# Designing a minibinder against a PadR family regulator

A phenylalanine on the target's last helix was the landmark of this site, with side chains from two binder helices gathered around its ring. The target was a DNA-binding PadR family transcriptional regulator from Sphingopyxis sp. JAI128, possibly a single domain of it, and the binder was a 91-residue miniprotein. All structures and binding effects described here were predicted by computation, and none was measured.

Target sequence: MTGELRRGSLVIAVLCGLQEERSGGALKVRLADSGVSITEGALYPMLRRLEVQGLLQSQWRMHDSRKKRFYLLTPDGQRARDFLLSNWRTFDTAFEGLRS

Starting binder: SITEEELILFIIAVNIEDMQNLLRIVEKKIKNEKLSEEKKETIRNLLRIIRSFSNRFIRILKKMGSKESKKRIKELKEIKKQIKKLEKMLN

A model of the two together, with the target as the first chain:
């Protein structure tokens, strides 16, 4: 049941997790630390879609002698994050009484 | 870069999915649980909030003329129909 609610929340979590530039692997770790579990098979297609839409951008960088792809929010992505988080908090607060 | 209209459509699309998920969870609780009057009132408040967002989104989308905006309006109208159904089930 909770997994179905998390699809919308997952987009919000990803946008929040990219407040700072991160590789896909580092983002997955950051999400897990916040209690959000996502497979690479779900994460990377979502990152691609968000980049195509202009909400993320990415670039290749050398990190620990390896080439890694790093992601960050565009200004539009930051604005989307802020609106989505505000709306989600309203839903989450209203739903809280039903969790117990 | 993304246009203002495209950004608004993205935000509304994500929130529609959130609202649809919440309505599914609420329907299951109504059907499968004996709900206290307190929990029923919590559900009514949540439904009122979802209706308010749906009405606001429809007003925003009606100022657009795209195929996607028309699709989202249809989804929001279905959400409003689901809300009415759930409110009747609580009575």
């Amino acid at each position: 049941m909770t997994g179905e609610l998390r699809r919308g929340s997952l987009v919000i979590a990803v946008l929040c997790g990219l407040q700072e530039e991160r590789s896909g692997g580092a983002l997955k770790v950051r999400l897990a630390d916040s209690g959000v579990s996502i497979t690479e098979g779900a994460l990377y297609p979502m990152l691609r879609r968000l980049e195509v839409q202009g909400l993320l951008q990415s670039q290749w960088r050398m990190h620990d002698s390896r080439k890694k792809r790093f992601y960050l929010l565009t200004p539009d992505g930051q604005r989307a994050r802020d609106f989505l988080l505000s709306n989600w908090r309203t839903f989450d607060t209203a739903f809280e009484g039903l969790r117990s | 870069s993304i246009t203002e209209e495209e950004l608004i459509l993205f935000i509304i699309a994500v929130n529609i999915e959130d609202m649809q998920n919440l309505l599914r969870i609420v329907e299951k609780k109504i059907k499968n649980e004996k709900l206290s009057e307190e929990k029923k009132e919590t559900i009514r408040n949540l439904l009122r909030i979802i209706r308010s967002f749906s009405n606001r989104f429809i007003r925003i989308l009606k100022k657009m003329g795209s195929k996607e905006s028309k699709k989202r309006i249809k989804e929001l109208k279905e959400i409003k129909k689901q809300i009415k159904k759930l409110e009747k089930m609580l009575n």

That phenylalanine, target Phe91, met Asp18, Met19 and Leu22 of the binder's first helix and Ile49 and Phe53 of its second. To one side, the binder's N-terminal stretch covered target Leu55, Ala80, Phe83 and Leu84. To the other, binder Lys29, Lys39, Thr42 and Ile43 surrounded target Leu98. Each step was made on the best design so far, the current lead, and compared with it.

## Step 1: Asn45Leu + Phe53Met

Asn45Leu + Phe53Met, both in the second helix, greatly reduced predicted binding. Binder Asn45 had only grazed target Ala94, whereas Phe53 had rested against target Asn87, Thr90 and Phe91. The variant could not be placed reliably on the target, so its contacts were unknown. Loss of the aromatic ring was a plausible cause, but this step alone could not separate the changes. Neither was kept.

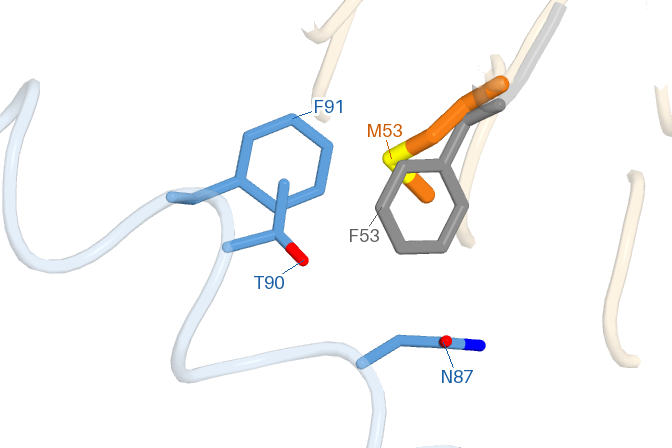
Phe53Met, with the old side chain in gray, the new one in orange, and target Asn87, Thr90 and Phe91 in blue. In every panel, a dashed line is a polar contact in that particular model; the text goes by what most predictions agree on, which may be fewer bonds.

## Step 2: Ile49Tyr

With Ile49Tyr, computed binding went down sharply. The isoleucine, on the second helix, had leaned on target Phe91, and the tyrosine variant gave no dependable complex. A long ring with a polar tip may have been too bulky for this space. The starting design remained the current lead.

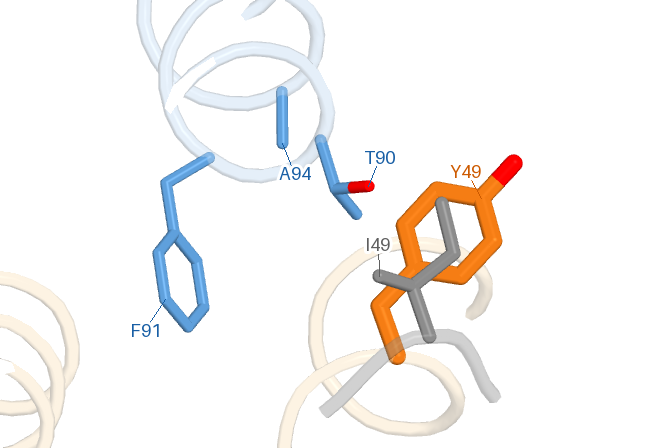
Ile49Tyr beside target Thr90, Phe91 and Ala94.

## Step 3: Asn15Leu

Predicted affinity was lower with Asn15Leu, in the first helix. The asparagine had lain against target Asn87 and hydrogen-bonded to it. Leucine still touched Asn87 and also reached target Leu84, but its side chain could form no hydrogen bond. The added nonpolar contact apparently did not repay that loss, and the change was dropped.

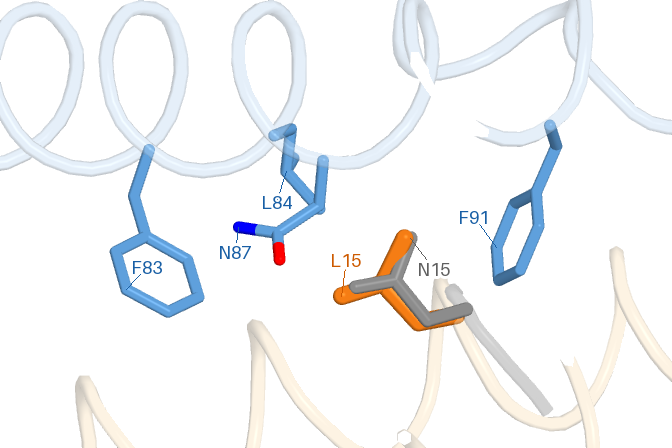
Asn15Leu among target Phe83, Leu84, Asn87 and Phe91.

## Step 4: Asn15Tyr

Asn15Tyr was predicted to destabilize the complex severely. Tyrosine gave up the hydrogen bond to target Asn87 and lay against target Phe91 instead. Elsewhere, binder Ile11, Leu22 and Thr42 lost touch with target Leu84, Phe91 and Gly97, respectively. Such scattered losses suggested that the large ring had shifted the binder's seating. Asn15 stayed.

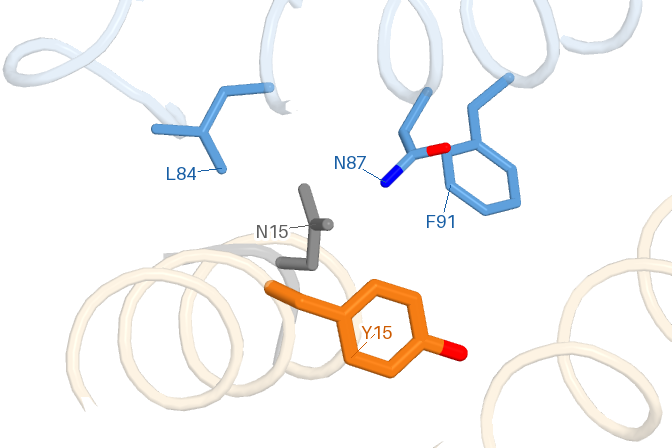
Asn15Tyr with target Leu84, Asn87 and Phe91.

## Step 5: Ile49Thr

The Ile49Thr variant was expected to be a much weaker binder. Threonine still met target Phe91, and binder Glu17 gained a contact with target Arg7, but the hydrogen bond from binder Asn15 to target Asn87 disappeared. Threonine shared isoleucine's branching but was smaller and carried a hydroxyl, which probably suited the nonpolar surroundings of Phe91 poorly. The change was discarded.

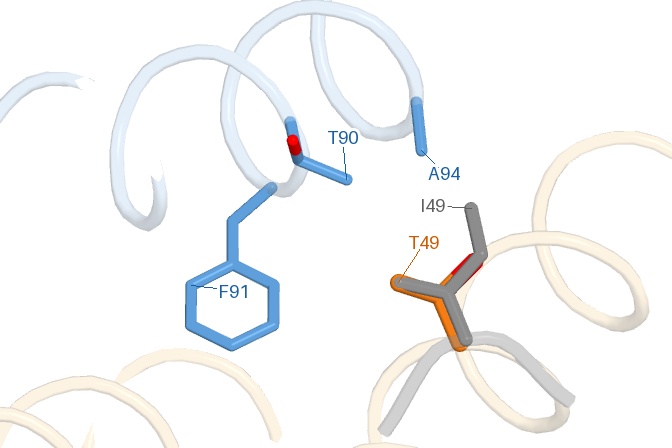
Ile49Thr near target Thr90, Phe91 and Ala94.

## Step 6: Phe53Met

Phe53Met alone lowered predicted affinity by a large margin. Where phenylalanine had covered target Asn87, Thr90 and Phe91, methionine left no trustworthy bound arrangement to inspect. This change was therefore sufficient for a loss like that of step 1, although the effect of Asn45Leu remained unknown. A flexible chain seemed a poor substitute for a flat ring, and Phe53 was retained.

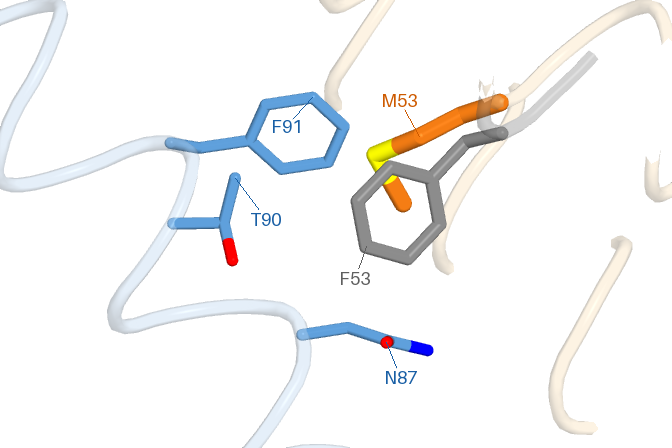
Phe53Met facing target Asn87, Thr90 and Phe91.

## Step 7: Ile11Tyr + Ile25Phe

After Ile11Tyr + Ile25Phe, computed binding fell steeply. Well apart on the first helix, Ile11 had nestled among target Ala80, Phe83 and Leu84, and Ile25 had met target Phe95. The variant's position on the target was uncertain. Either new ring could have crowded a space fitted to isoleucine, and the pair was set aside.

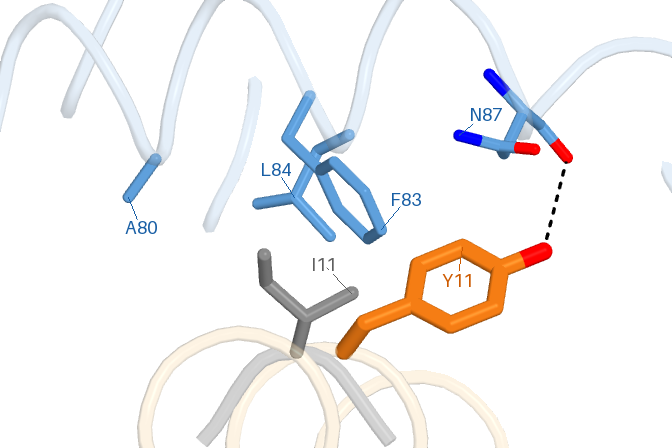
Ile11Tyr among target Ala80, Phe83, Leu84 and Asn87.

## Step 8: Asn21Ile

Asn21Ile improved predicted binding. On the first helix, asparagine had only brushed target Gly8, while isoleucine settled against it. Lacking a side chain, the glycine left its backbone open to close approach, and a branched nonpolar residue may have covered it more snugly. This variant became the current lead.

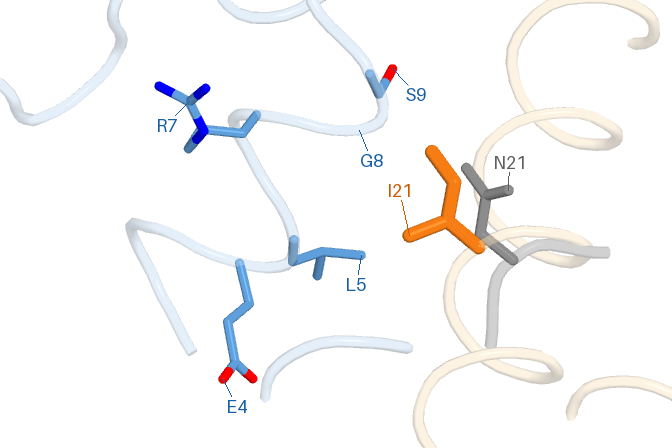
Asn21Ile beside target Glu4, Leu5, Arg7, Gly8 and Ser9.

## Step 9: Asp18Leu + Val26Trp

Asp18Leu + Val26Trp, both in the first helix, gave a far lower predicted affinity. In the current lead, Asp18 hydrogen-bonded to target Ser9, and Val26 scarcely reached target Leu98. No reliable complex emerged for the variant. Removing the polar partner of Ser9, adding a bulky indole, or both could have been responsible. Neither change was carried forward.

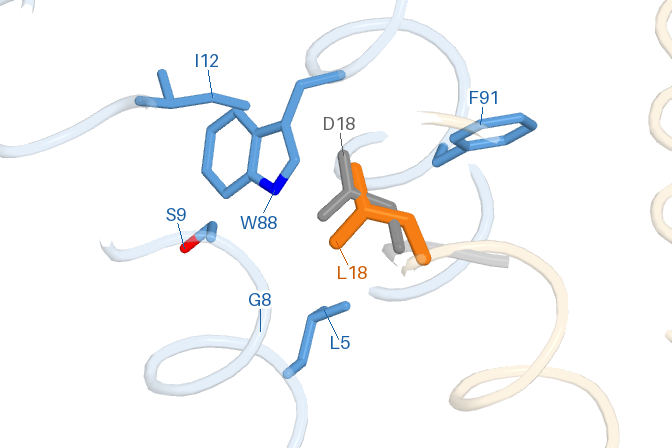
Asp18Leu with target Leu5, Gly8, Ser9, Ile12, Trp88 and Phe91.

## Step 10: Phe10Tyr + Lys29Ile

Phe10Tyr + Lys29Ile was predicted to destabilize the complex greatly. Early in the first helix, tyrosine kept the phenylalanine's contacts with target Val11, Leu50, Gln53 and Leu55 but lost Ala80. At the far end, lysine had lain along target Leu98 and hydrogen-bonded to its backbone, whereas isoleucine merely skimmed it. The lost bond and a hydroxyl in a mostly nonpolar pocket were both possible costs. The current lead stood.

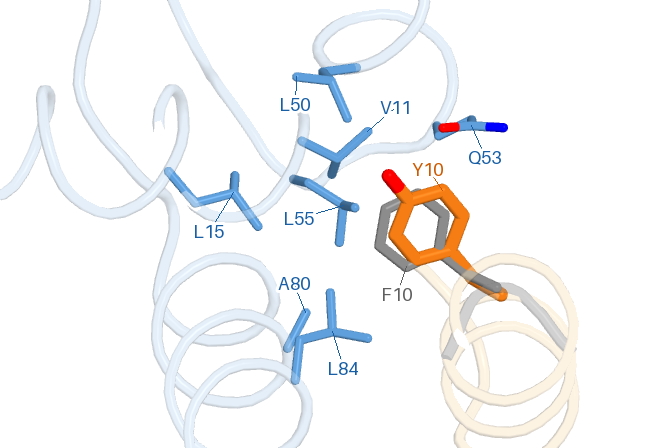
Phe10Tyr among target Val11, Leu15, Leu50, Gln53, Leu55, Ala80 and Leu84.

## Step 11: Val14Lys + Ile25Thr

Predicted binding was heavily reduced by Val14Lys + Ile25Thr. Along the first helix, Val14 had touched target Val11 and Leu84, and Ile25 had touched target Glu4 and Phe95. The new complex was too uncertain to read. Both changes brought polar groups toward largely hydrophobic surface, a likely penalty that could not be assigned to either alone. Both were dropped.

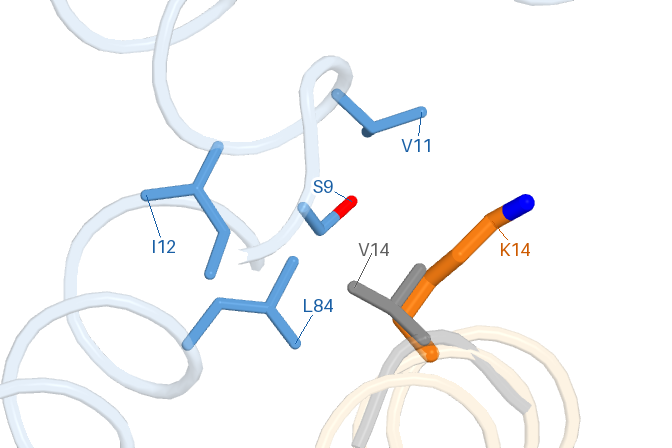
Val14Lys near target Ser9, Val11, Ile12 and Leu84.

## Step 12: Ile43Ala

With Ile43Ala, in the second helix, computed binding went up. Isoleucine and alanine both sat against target Leu98, so the contacts did not explain the gain. The smaller side chain may simply have given Leu98 more room. Ile43Ala joined Asn21Ile in the current lead.

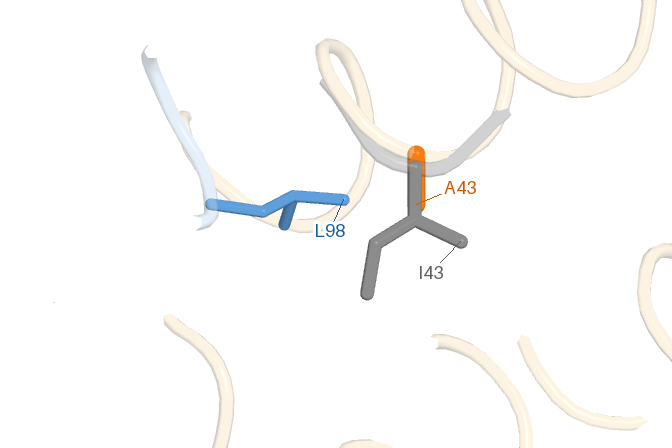
Ile43Ala next to target Leu98.

## Step 13: Ala43Leu + Asn45Gln

Ala43Leu + Asn45Gln was expected to make a far weaker binder. Leucine maintained the contact with target Leu98, while glutamine lost the asparagine's faint touch on target Ala94. The backbone of binder Ile2 gained a hydrogen bond to target Asp76, but binder Phe10 parted from target Val11, and binder Asn15 and Lys29 lost their hydrogen bonds to target Asn87 and the Leu98 backbone. A penalty for bulk at position 43 would have agreed with step 12, though Asn45Gln may have contributed. The pair was not kept.

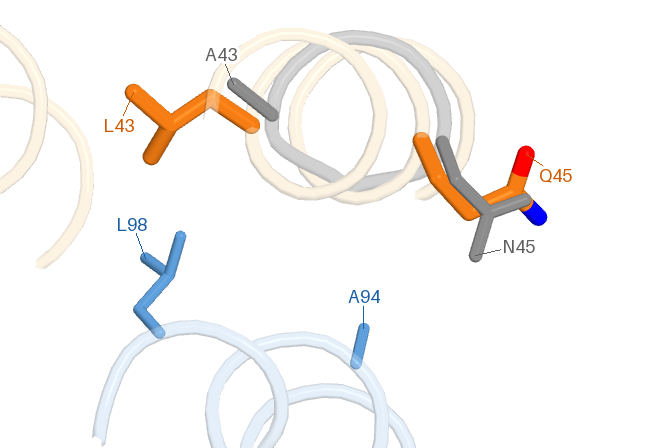
Ala43Leu + Asn45Gln with target Ala94 and Leu98.

## Step 14: Phe53His

Phe53His reduced predicted binding. Histidine held on to target Phe91 but lost the phenylalanine's contacts with target Asn87 and Thr90. Together with the methionine result, this suggested that a smaller, more polar ring could do only part of the work of a broad hydrophobic one. Phe53 stayed in the current lead.

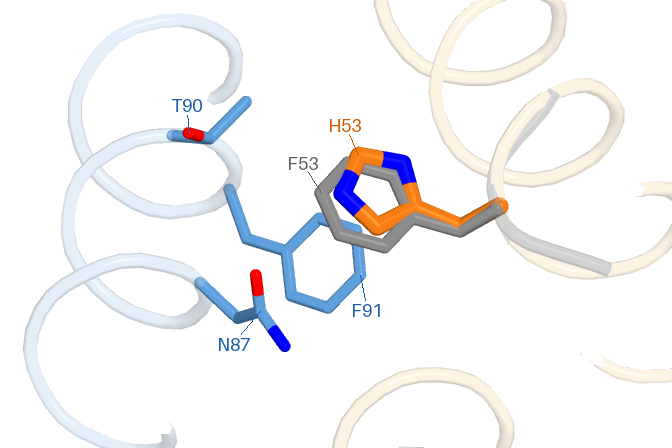
Phe53His facing target Asn87, Thr90 and Phe91.

## Step 15: Asp18Asn + Ile21Glu

Predicted affinity was higher with Asp18Asn + Ile21Glu. In the current lead, Asp18 had hydrogen-bonded to target Ser9 and contacted target Trp88 and Phe91. Asparagine instead rested on target Gly8 and bonded to the Ser9 backbone. Binder Ile21 had by then only a marginal contact with Gly8, and glutamate lightly touched target Glu4 and Arg6.

A neutral amide may have been easier to bury than a carboxylate, and glutamate may have suited the polar rim, but neither change was tested alone. Both entered the current lead, with Glu21 replacing the isoleucine from step 8.

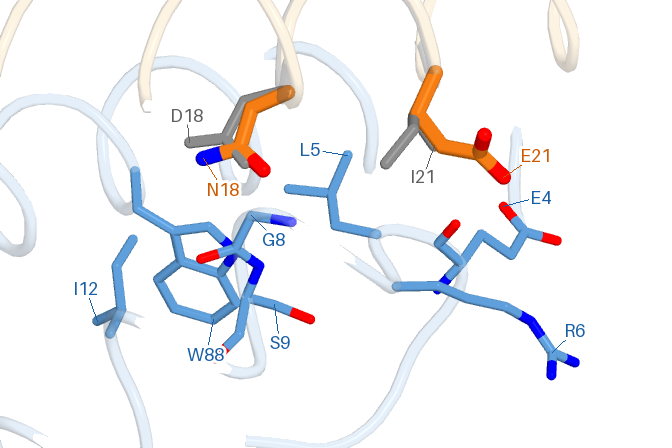
Asp18Asn + Ile21Glu among target Glu4, Leu5, Arg6, Gly8, Ser9, Ile12 and Trp88.

## Step 16: Ile49Val

Ile49Val left predicted binding essentially unchanged. Valine met target Phe91 as isoleucine had. Because valine was close to threonine in size and shape, the loss in step 5 probably reflected polarity more than shortening. With no clear gain, Ile49 was retained.

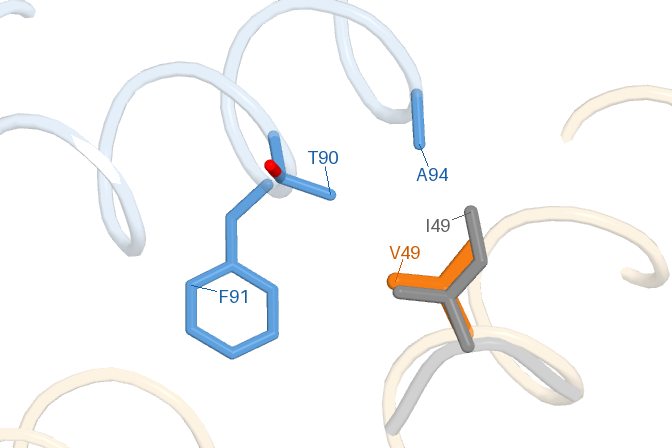
Ile49Val beside target Thr90, Phe91 and Ala94.

## The final design: Asp18Asn + Asn21Glu + Ile43Ala

The best design came from step 15 and differed from the start by Asp18Asn + Asn21Glu + Ile43Ala. Its predicted binding was greatly improved over the starting binder's, and its interface was modelled with confidence.

Final binder: SITEEELILFIIAVNIENMQELLRIVEKKIKNEKLSEEKKETARNLLRIIRSFSNRFIRILKKMGSKESKKRIKELKEIKKQIKKLEKMLN

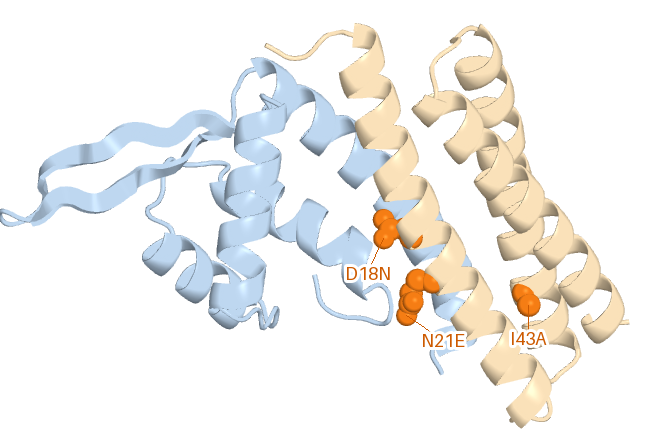
The whole final complex, with the target in pale blue, the binder in pale orange, and the side chains changed by Asp18Asn + Asn21Glu + Ile43Ala as orange spheres.

## What the predictions favored

The predictions favored a hydrophobic collar around target Phe91, formed by binder Met19, Leu22, Ile49, Ile50 and Phe53. Position 53 did best with phenylalanine, ahead of methionine and histidine. Position 49 called for a compact, branched, nonpolar residue, accepting isoleucine or valine but neither tyrosine nor threonine. Binder Leu7, Phe10, Ile11 and Val14 extended this surface around target Ala80 and Leu84, while binder Ile25 and Leu46 covered target Phe95.

Polar side chains were favored where they had partners. The clearest case was binder Asn15 opposite target Asn87, where leucine and tyrosine both reduced predicted binding. The final model also joined binder Glu4 to target Arg79 by a salt bridge, and binder Asn18, Lys29 and Lys39 to the target backbone at Ser9, Leu98 and Ser100, though none of these was probed singly. Asn18 and Glu21 were supported only as a pair, and alanine was the preferred residue at position 43, beside target Leu98.

The predictions argued against putting polar groups into the collar, removing the hydrogen bond at position 15, and restoring bulk at position 43. With less certainty, since the changes came in pairs, they also disfavored larger aromatic or more polar side chains at binder positions 10, 11, 14 and 25, and nonpolar replacements at 18 and 29.